Reading the interface of a minibinder against an Anaerococcus DUF2922 protein

The target was a DUF2922 domain-containing protein from Anaerococcus: MTKRLKLQFADDKGTKRMISIDNPKEGIDDAGVNQAMDEIIASEALATKDGKVSKKVKAYLENVETQEFNIR

The starting design was a 75-residue minibinder: SDKEPTISLELFEAHRKLLISYAKQGLSPKETSEEIRKKAKSPAERRRMLYGFLAKIAYNGGSDSTKNYFALLND

This is the structural model for those sequences.
């Protein structure tokens, strides 16, 4: 099972960019996620083809479970 | 694809020494990304360093609203 924190941003033109963080820490809450996203925007490290991201769109935690079948 | 990269702390660990040095200098997140852009020797290295920085911000900030991301750069 793999946990991922999915963070979606947009630039000033509305072009969206999503990033996924593997194995986030336990105890995720709204305030911590909002602060992280605000810091990512302030860093100007993340951009789309149309410029740096400036807006938070959404964030969610995703659980991925893999079942491997036997192939003959 | 470039539309939804999956970022891990391995990218941070690859550049840990440099990124920690910026934190010890007290650089803001913006100042850190500016320094990364000056130091990187290629567009690919710049992207890896920036993504490593983003991974650390998201990893630390997303789980503890009372800490800044530099407080979580400890070993």
């Amino acid at each position: 099972m793999t946990k991922r924190l999915k963070l979606q941003f947009a630039d000033d033109k509305g072009t969206k960019r999503m990033i996924s963080i593997d194995n986030p820490k336990e105890g995720i809450d709204d305030a911590g996620v909002n602060q992280a996203m605000d810091e990512i925007i302030a860093s100007e490290a993340l951009a789309t083809k149309d410029g740096k991201v400036s807006k938070k769109v959404k964030a969610y935690l995703e659980n991925v479970e893999t079942q491997e079948f036997n192939i003959r | 694809s470039d539309k939804e990269p999956t970022i891990s702390l391995e990218l941070f660990e690859a550049h840990r020494k440099l990124l920690i040095s910026y934190a010890k200098q007290g650089l803001s997140p913006k100042e850190t990304s500016e320094e990364i852009r000056k130091k990187a020797k290629s567009p690919a290295e710049r992207r890896r360093m920036l993504y490593g920085f983003l991974a650390k911000i998201a990893y630390n900030g997303g789980s503890d609203s009372t800490k800044n991301y530099f407080a979580l750069l400890n070993d």

All structures and binding outcomes described here came from computation, not measurement. In the starting model, the binder's third helix laid Leu50, Leu54, Ile57 and Ala58 against a hydrophobic patch formed by target Ile21, Ala36, Ile40, Ala45 and Leu46. The binder's N-terminal loop ran along a target strand around Ser20, and its second helix met target Ser43 and Glu44. Each round edited the best design so far, called the baseline.

Round 1 tested I57R, and predicted affinity worsened sharply. Binder Ile57 had rested on target Ala36 and Ile40, whereas the arginine variant could not be placed reliably on the target. A charged group was probably costly to bury against this nonpolar surface. The baseline stood.

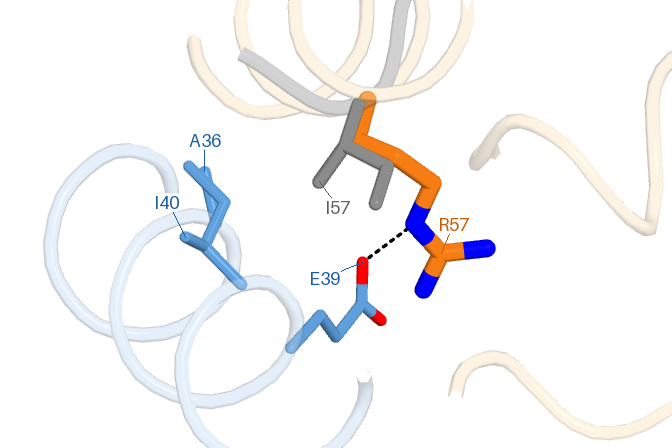
I57R is shown with the old side chain in gray, the new one in orange, and target Ala36, Glu39 and Ile40 in blue. In every panel, a dashed line is a polar contact in that particular model; some don't hold up in repeat predictions, and the text doesn't count them.

In round 2, the computed affinity of the I7Y, K30Q variant fell far below the baseline. Binder Ile7, in the N-terminal loop, had touched target Ile19 and made backbone hydrogen bonds with target Ser20 and Asp22. Binder Lys30, in helix 2, had formed a salt bridge with target Glu44. No dependable complex emerged, perhaps because of the bulky ring, the lost charge or both, and the pair was dropped.

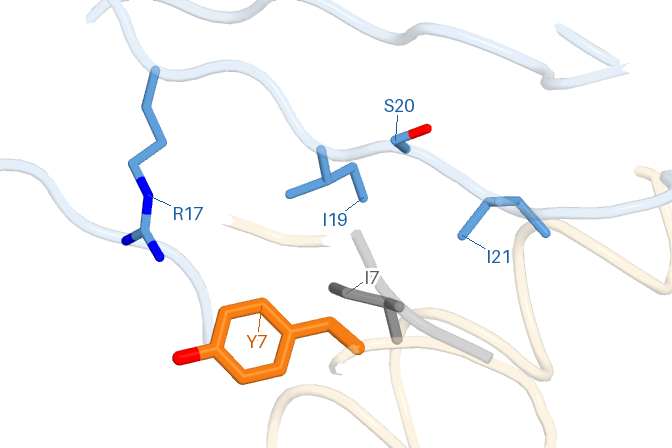
I7Y is shown beside target Arg17, Ile19, Ser20 and Ile21.

Introduced in round 3, G62L and D75Q improved predicted affinity. Binder Gly62, in the loop after helix 3, had only grazed the target, but leucine reached target Leu5, Ile28 and Val33. Binder position 75 made no lasting contact before or after. The added hydrophobic packing was thus the likelier cause, although neither edit was tested alone. Both entered the baseline.

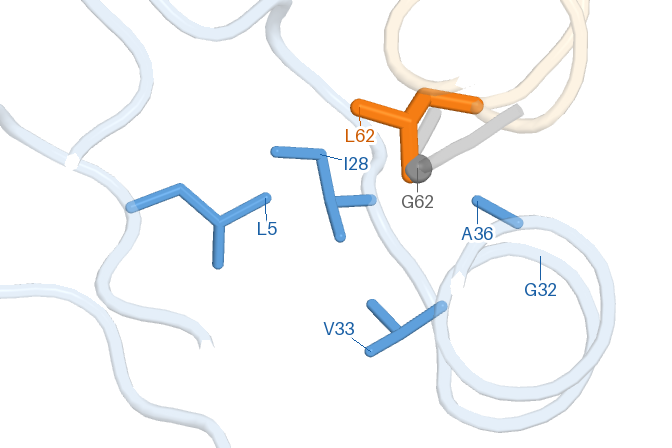
G62L is shown with target Leu5, Ile28, Gly32, Val33 and Ala36.

Swapping in I7Q and L9Q in round 4 left a binder modelled as weaker. Binder Ile7 had been lying against target Ile19 and Ile21, and glutamine lost both that packing and the backbone bonds as the binder shifted. Binder position 9, in helix 1, stayed off the interface, so any effect there may have acted through the fold. Neither edit was kept.

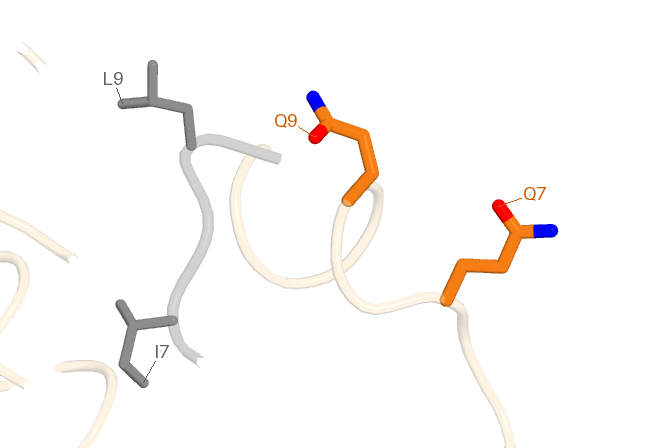
I7Q and L9Q are shown with the old binder laid onto the new pose and no target residue close enough to draw.

When T66F was applied in round 5, binding was predicted to persist about unchanged. Neither threonine nor phenylalanine at this binder loop position held on to the target. Nearby binder residues gained contacts with target Asn23 and Lys25, while the N-terminal loop lost some of its own. The added ring apparently had no surface to cover, and Thr66 stayed.

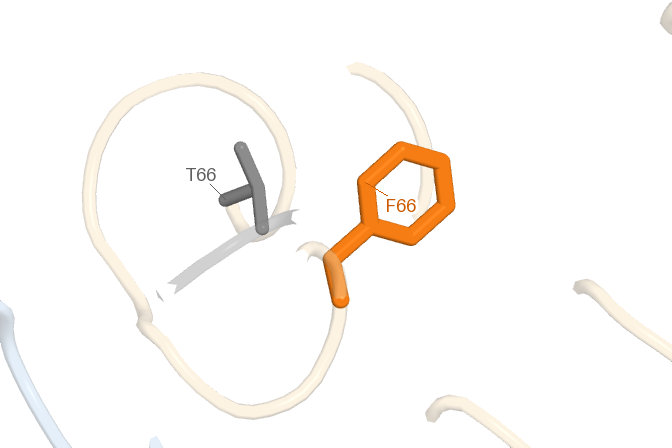
T66F is shown with the old binder laid onto the new pose and no target residue in range.

Round 6 paired I7V with L54K, and predicted affinity dropped steeply. Binder Leu54 had sat among target Ile40, Ala45 and Leu46, and the variant found no convincing position. A lysine charge in that greasy patch seemed more disruptive than shortening binder Ile7 beside target Ile19 and Ile21, but the effects were not separated. Both edits were discarded.

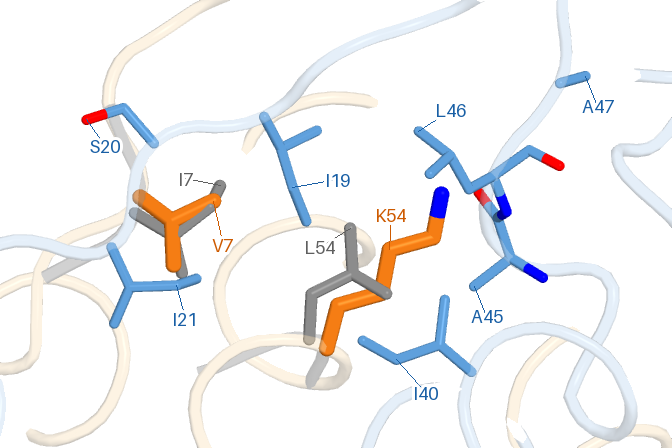
I7V and L54K are laid onto the earlier pose, near target Ile19, Ile21, Ile40, Ala45 and Leu46.

In round 7, the S65A variant's computed affinity was on par with the baseline. This binder loop position had no stable target contact with or without its hydroxyl, so there was evidently little to lose or gain. The baseline kept Ser65.

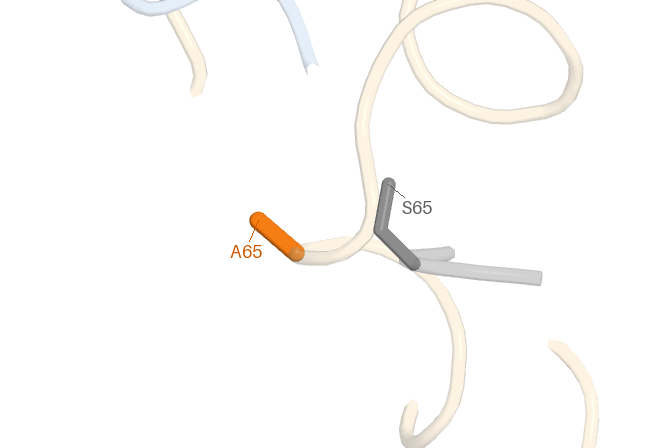
S65A is shown with the old binder laid onto the new pose and no target residue nearby.

Introduced in round 8, I57H and L62W severely compromised predicted affinity. Binder Ile57 had contacted target Glu39 and Ile40, and binder Leu62 had covered target Leu5, Ile28 and Val33. The variant gave no trustworthy complex. The polar histidine, the large tryptophan or both may have fitted poorly where aliphatic chains had been, and neither was retained.

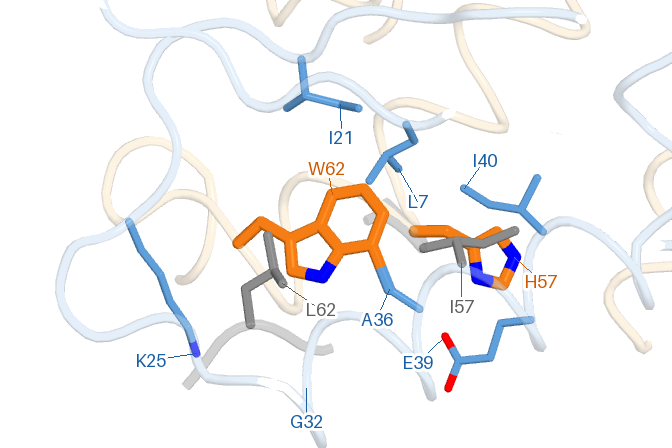
I57H and L62W are shown among target Leu7, Ile21, Lys25, Ala36, Glu39 and Ile40.

Swapping in I57E in round 9 produced a far weaker predicted binder. Isoleucine's contacts with target Glu39 and Ile40 gave way to an uncertain placement. Repulsion from target Glu39 was possible, but arginine had also fared badly, so the simpler inference was that this position needed a nonpolar side chain. Ile57 remained in the baseline.

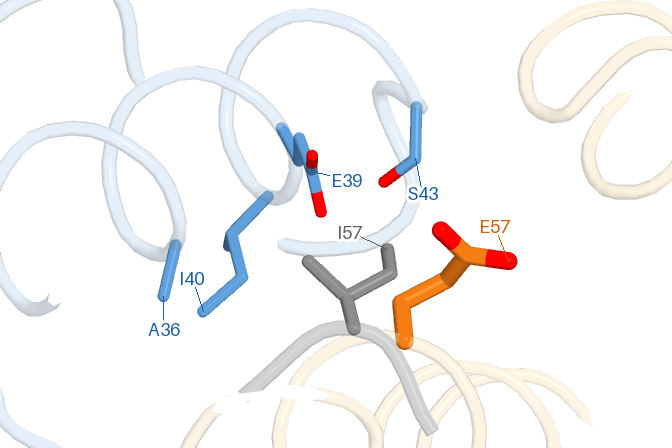
I57E is shown facing target Ala36, Glu39, Ile40 and Ser43.

Round 10 combined F53N and I57A, and predicted affinity worsened greatly. Binder Phe53, in helix 3, had only brushed target Ser43 and Ala45, while binder Ile57 had leaned on target Glu39 and Ile40. No reliable arrangement was found for the variant. Stripping so much hydrophobic bulk from one helix could have hurt the interface or the binder's own packing, and the baseline was unchanged.

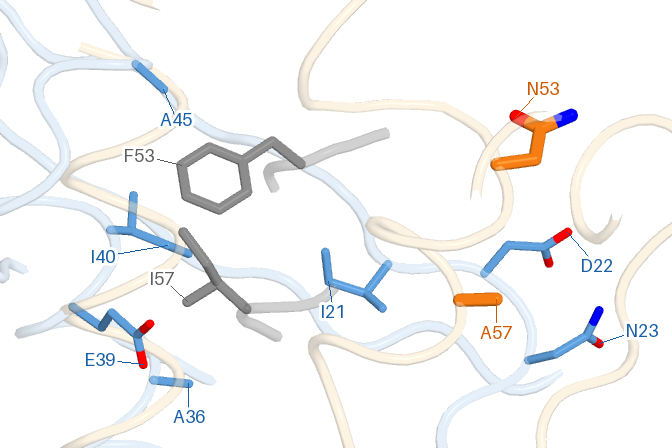
F53N and I57A are laid onto the earlier pose, near target Ile21, Ala36, Glu39, Ile40 and Ala45.

In round 11, the G61A variant's computed affinity improved over the baseline. Binder Gly61, just past helix 3, had skimmed target Gly32 and Ala36. Afterwards the backbones of binder Ala61 and Asn60 hydrogen-bonded to target Lys25, and binder Ser63 bonded to the backbone of target Asp22 and Asn23, although some N-terminal contacts were lost. Alanine allows fewer backbone conformations than glycine and may have steadied the loop. The edit was carried forward.

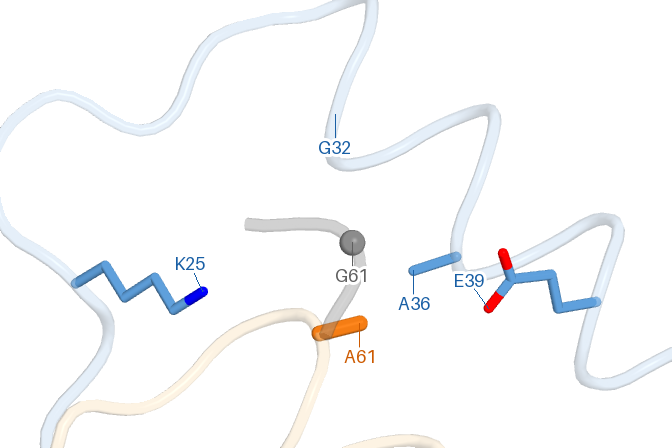
G61A is shown with target Lys25, Gly32, Ala36 and Glu39.

Introduced in round 12, K30M and L62I roughly conserved predicted affinity. Binder Met30 still lay against target Glu44, without the salt bridge. Binder Leu62 had by now been touching target Leu5, Ile21 and Ala36 and sharing a backbone bond with target Lys25, and isoleucine kept only the Leu5 contact. Renewed packing by the binder's N-terminal loop may have compensated. The salt bridge looked dispensable here, but the baseline was not replaced.

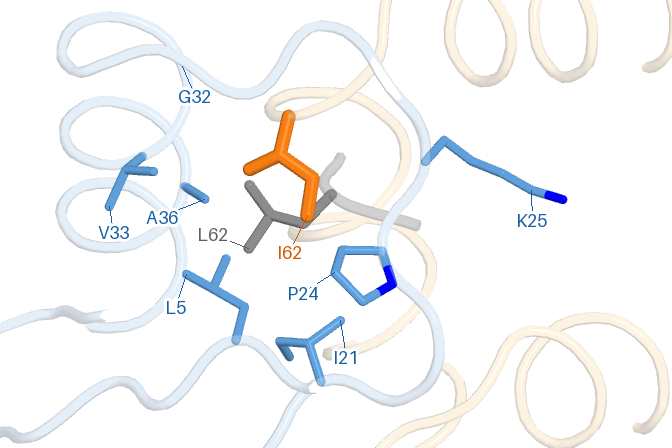
L62I is shown among target Leu5, Ile21, Lys25, Val33 and Ala36.

Swapping in A58Q and L62V in round 13 gave a binder modelled as much weaker. Binder Ala58 had pressed its methyl group against target Ile21, which binder Leu62 also touched, and the variant could not be positioned with any certainty. Glutamine may have been too long and polar for that space, while valine may have lacked leucine's reach. Both were set aside.

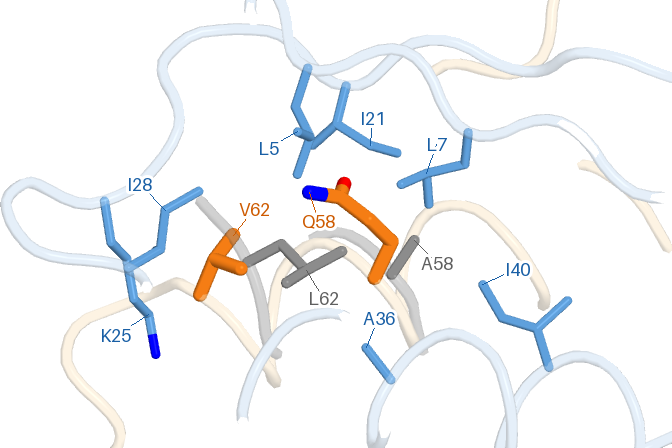
A58Q and L62V are laid onto the earlier pose, near target Leu5, Leu7, Ile21, Ala36 and Ile40.

When I57A and L62W were applied in round 14, binding was predicted to weaken. Binder Ile57 had only light contact in this baseline, and alanine actually settled against target Glu39 and Ile40. Binder Trp62 kept target Ile21 but lost target Leu5, Ala36 and the backbone bond to Lys25. The pair was rejected, though its milder decline cautioned against blaming Trp62 or Ala57 alone for rounds 8 and 10.

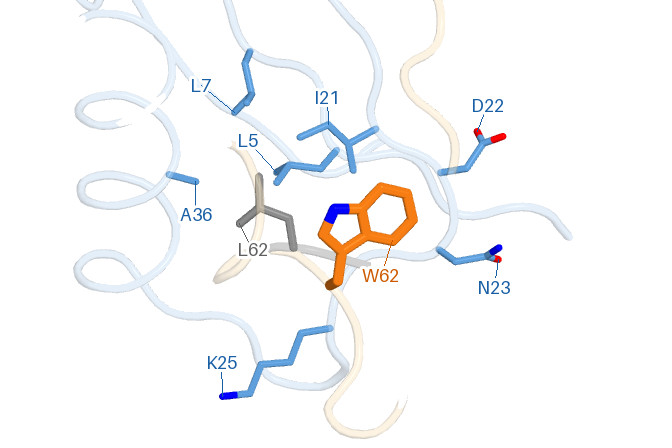
L62W is shown with target Leu5, Leu7, Ile21, Lys25 and Ala36.

Round 15 tested L50Q with L54K, and predicted affinity fell heavily. Binder Leu50 had covered target Ala45, and binder Leu54 had met target Ile40 and Leu46. With both made polar, no credible complex remained, and the baseline held. L54K had now appeared in two large losses, which suggested a need for hydrophobicity there without isolating it.

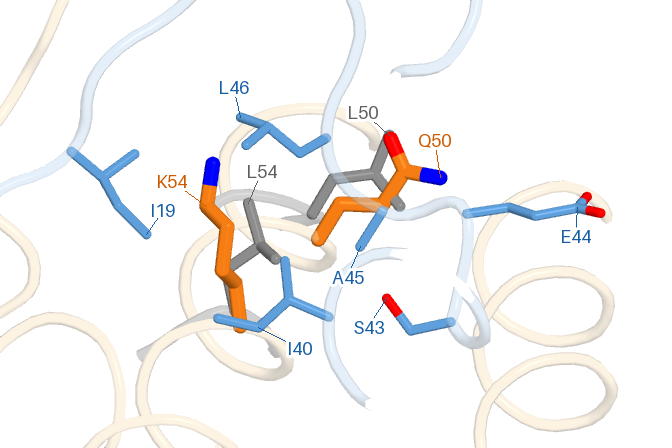
L50Q and L54K are shown against target Ile19, Ile40, Ala45 and Leu46.

In round 16, the computed affinity of the R37H, L62G variant rose above the baseline. Binder Arg37, in helix 2, had hydrogen-bonded to the backbone of target Glu44, and binder Leu62 had engaged target Leu5, Ile21, Lys25 and Ala36. Neither replacement kept a lasting contact, so the local changes did not explain the gain. The binder shifted, however, bringing its Ile57 onto target Ala36 and Ile40 and its Pro29 onto target Glu39. With Ala61 present, losing the leucine may have let helix 3 seat better, but neither edit could be credited alone. Both were adopted.

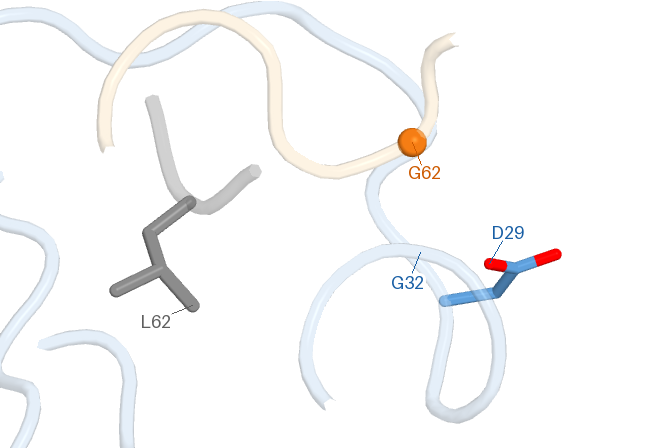
L62G is shown near target Asp29 and Gly32, with the old binder laid onto the new pose.

Introduced in round 17, A58E badly compromised predicted affinity. Binder Ala58 had touched only target Ile21, whereas glutamate reached target Leu7, Ile21 and Ile40. That wider contact put a carboxylate among hydrocarbon side chains, where the cost of shedding water probably went unrepaid. Binder Ala61 also left target Val33, and binder Ser63 lost its bond to target Lys25. The edit was not kept.

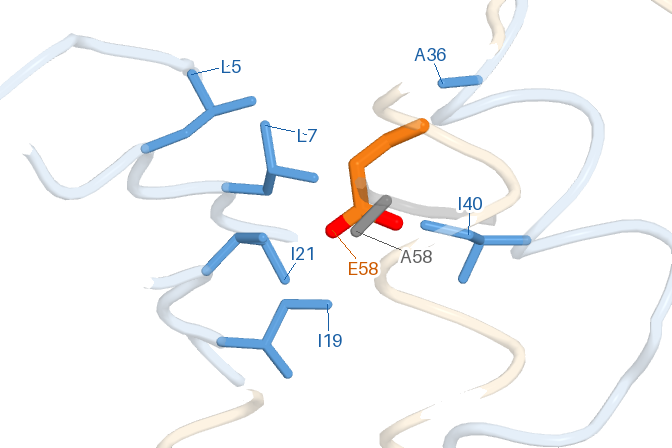
A58E is shown among target Leu5, Leu7, Ile19, Ile21, Ala36 and Ile40.

The best design overall was the one from round 16: SDKEPTISLELFEAHRKLLISYAKQGLSPKETSEEIHKKAKSPAERRRMLYGFLAKIAYNAGSDSTKNYFALLNQ

It differed from the start by R37H, G61A and D75Q, position 62 having returned to glycine. It was predicted to bind far better than the starting design, and its interface was modelled with confidence.

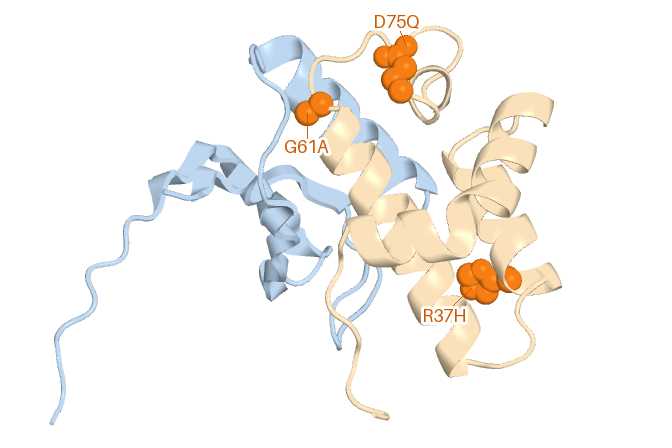
The final complex is shown with the target in pale blue, the binder in pale orange and the side chains that differ from the start as orange spheres.

Against this target, the predictions favored a nonpolar face on binder helix 3: Leu50 on target Ala45, Leu54 among target Ile40, Ala45 and Leu46, Ile57 on target Ala36 and Ile40, and a small Ala58 against target Ile21. They also favored keeping binder Ile7 against target Ile19. In the loop after helix 3 they preferred alanine to glycine at position 61, which finally rested on target Val33, while the value of leucine at position 62 seemed to depend on context. Polar contacts lined the rim, with binder Glu4 and Tyr51 meeting target Arg17, binder Ser33, Ser63 and Ser65 meeting target Ser43, Lys25 and Gln35 respectively, and binder Lys30 forming an apparently replaceable salt bridge with target Glu44.

The predictions most clearly disfavored charged residues at binder positions 57 and 58. From paired edits only, they also argued against polar residues at 50, 53 and 54, glutamine at 58, tryptophan at 62 and replacement of Ile7.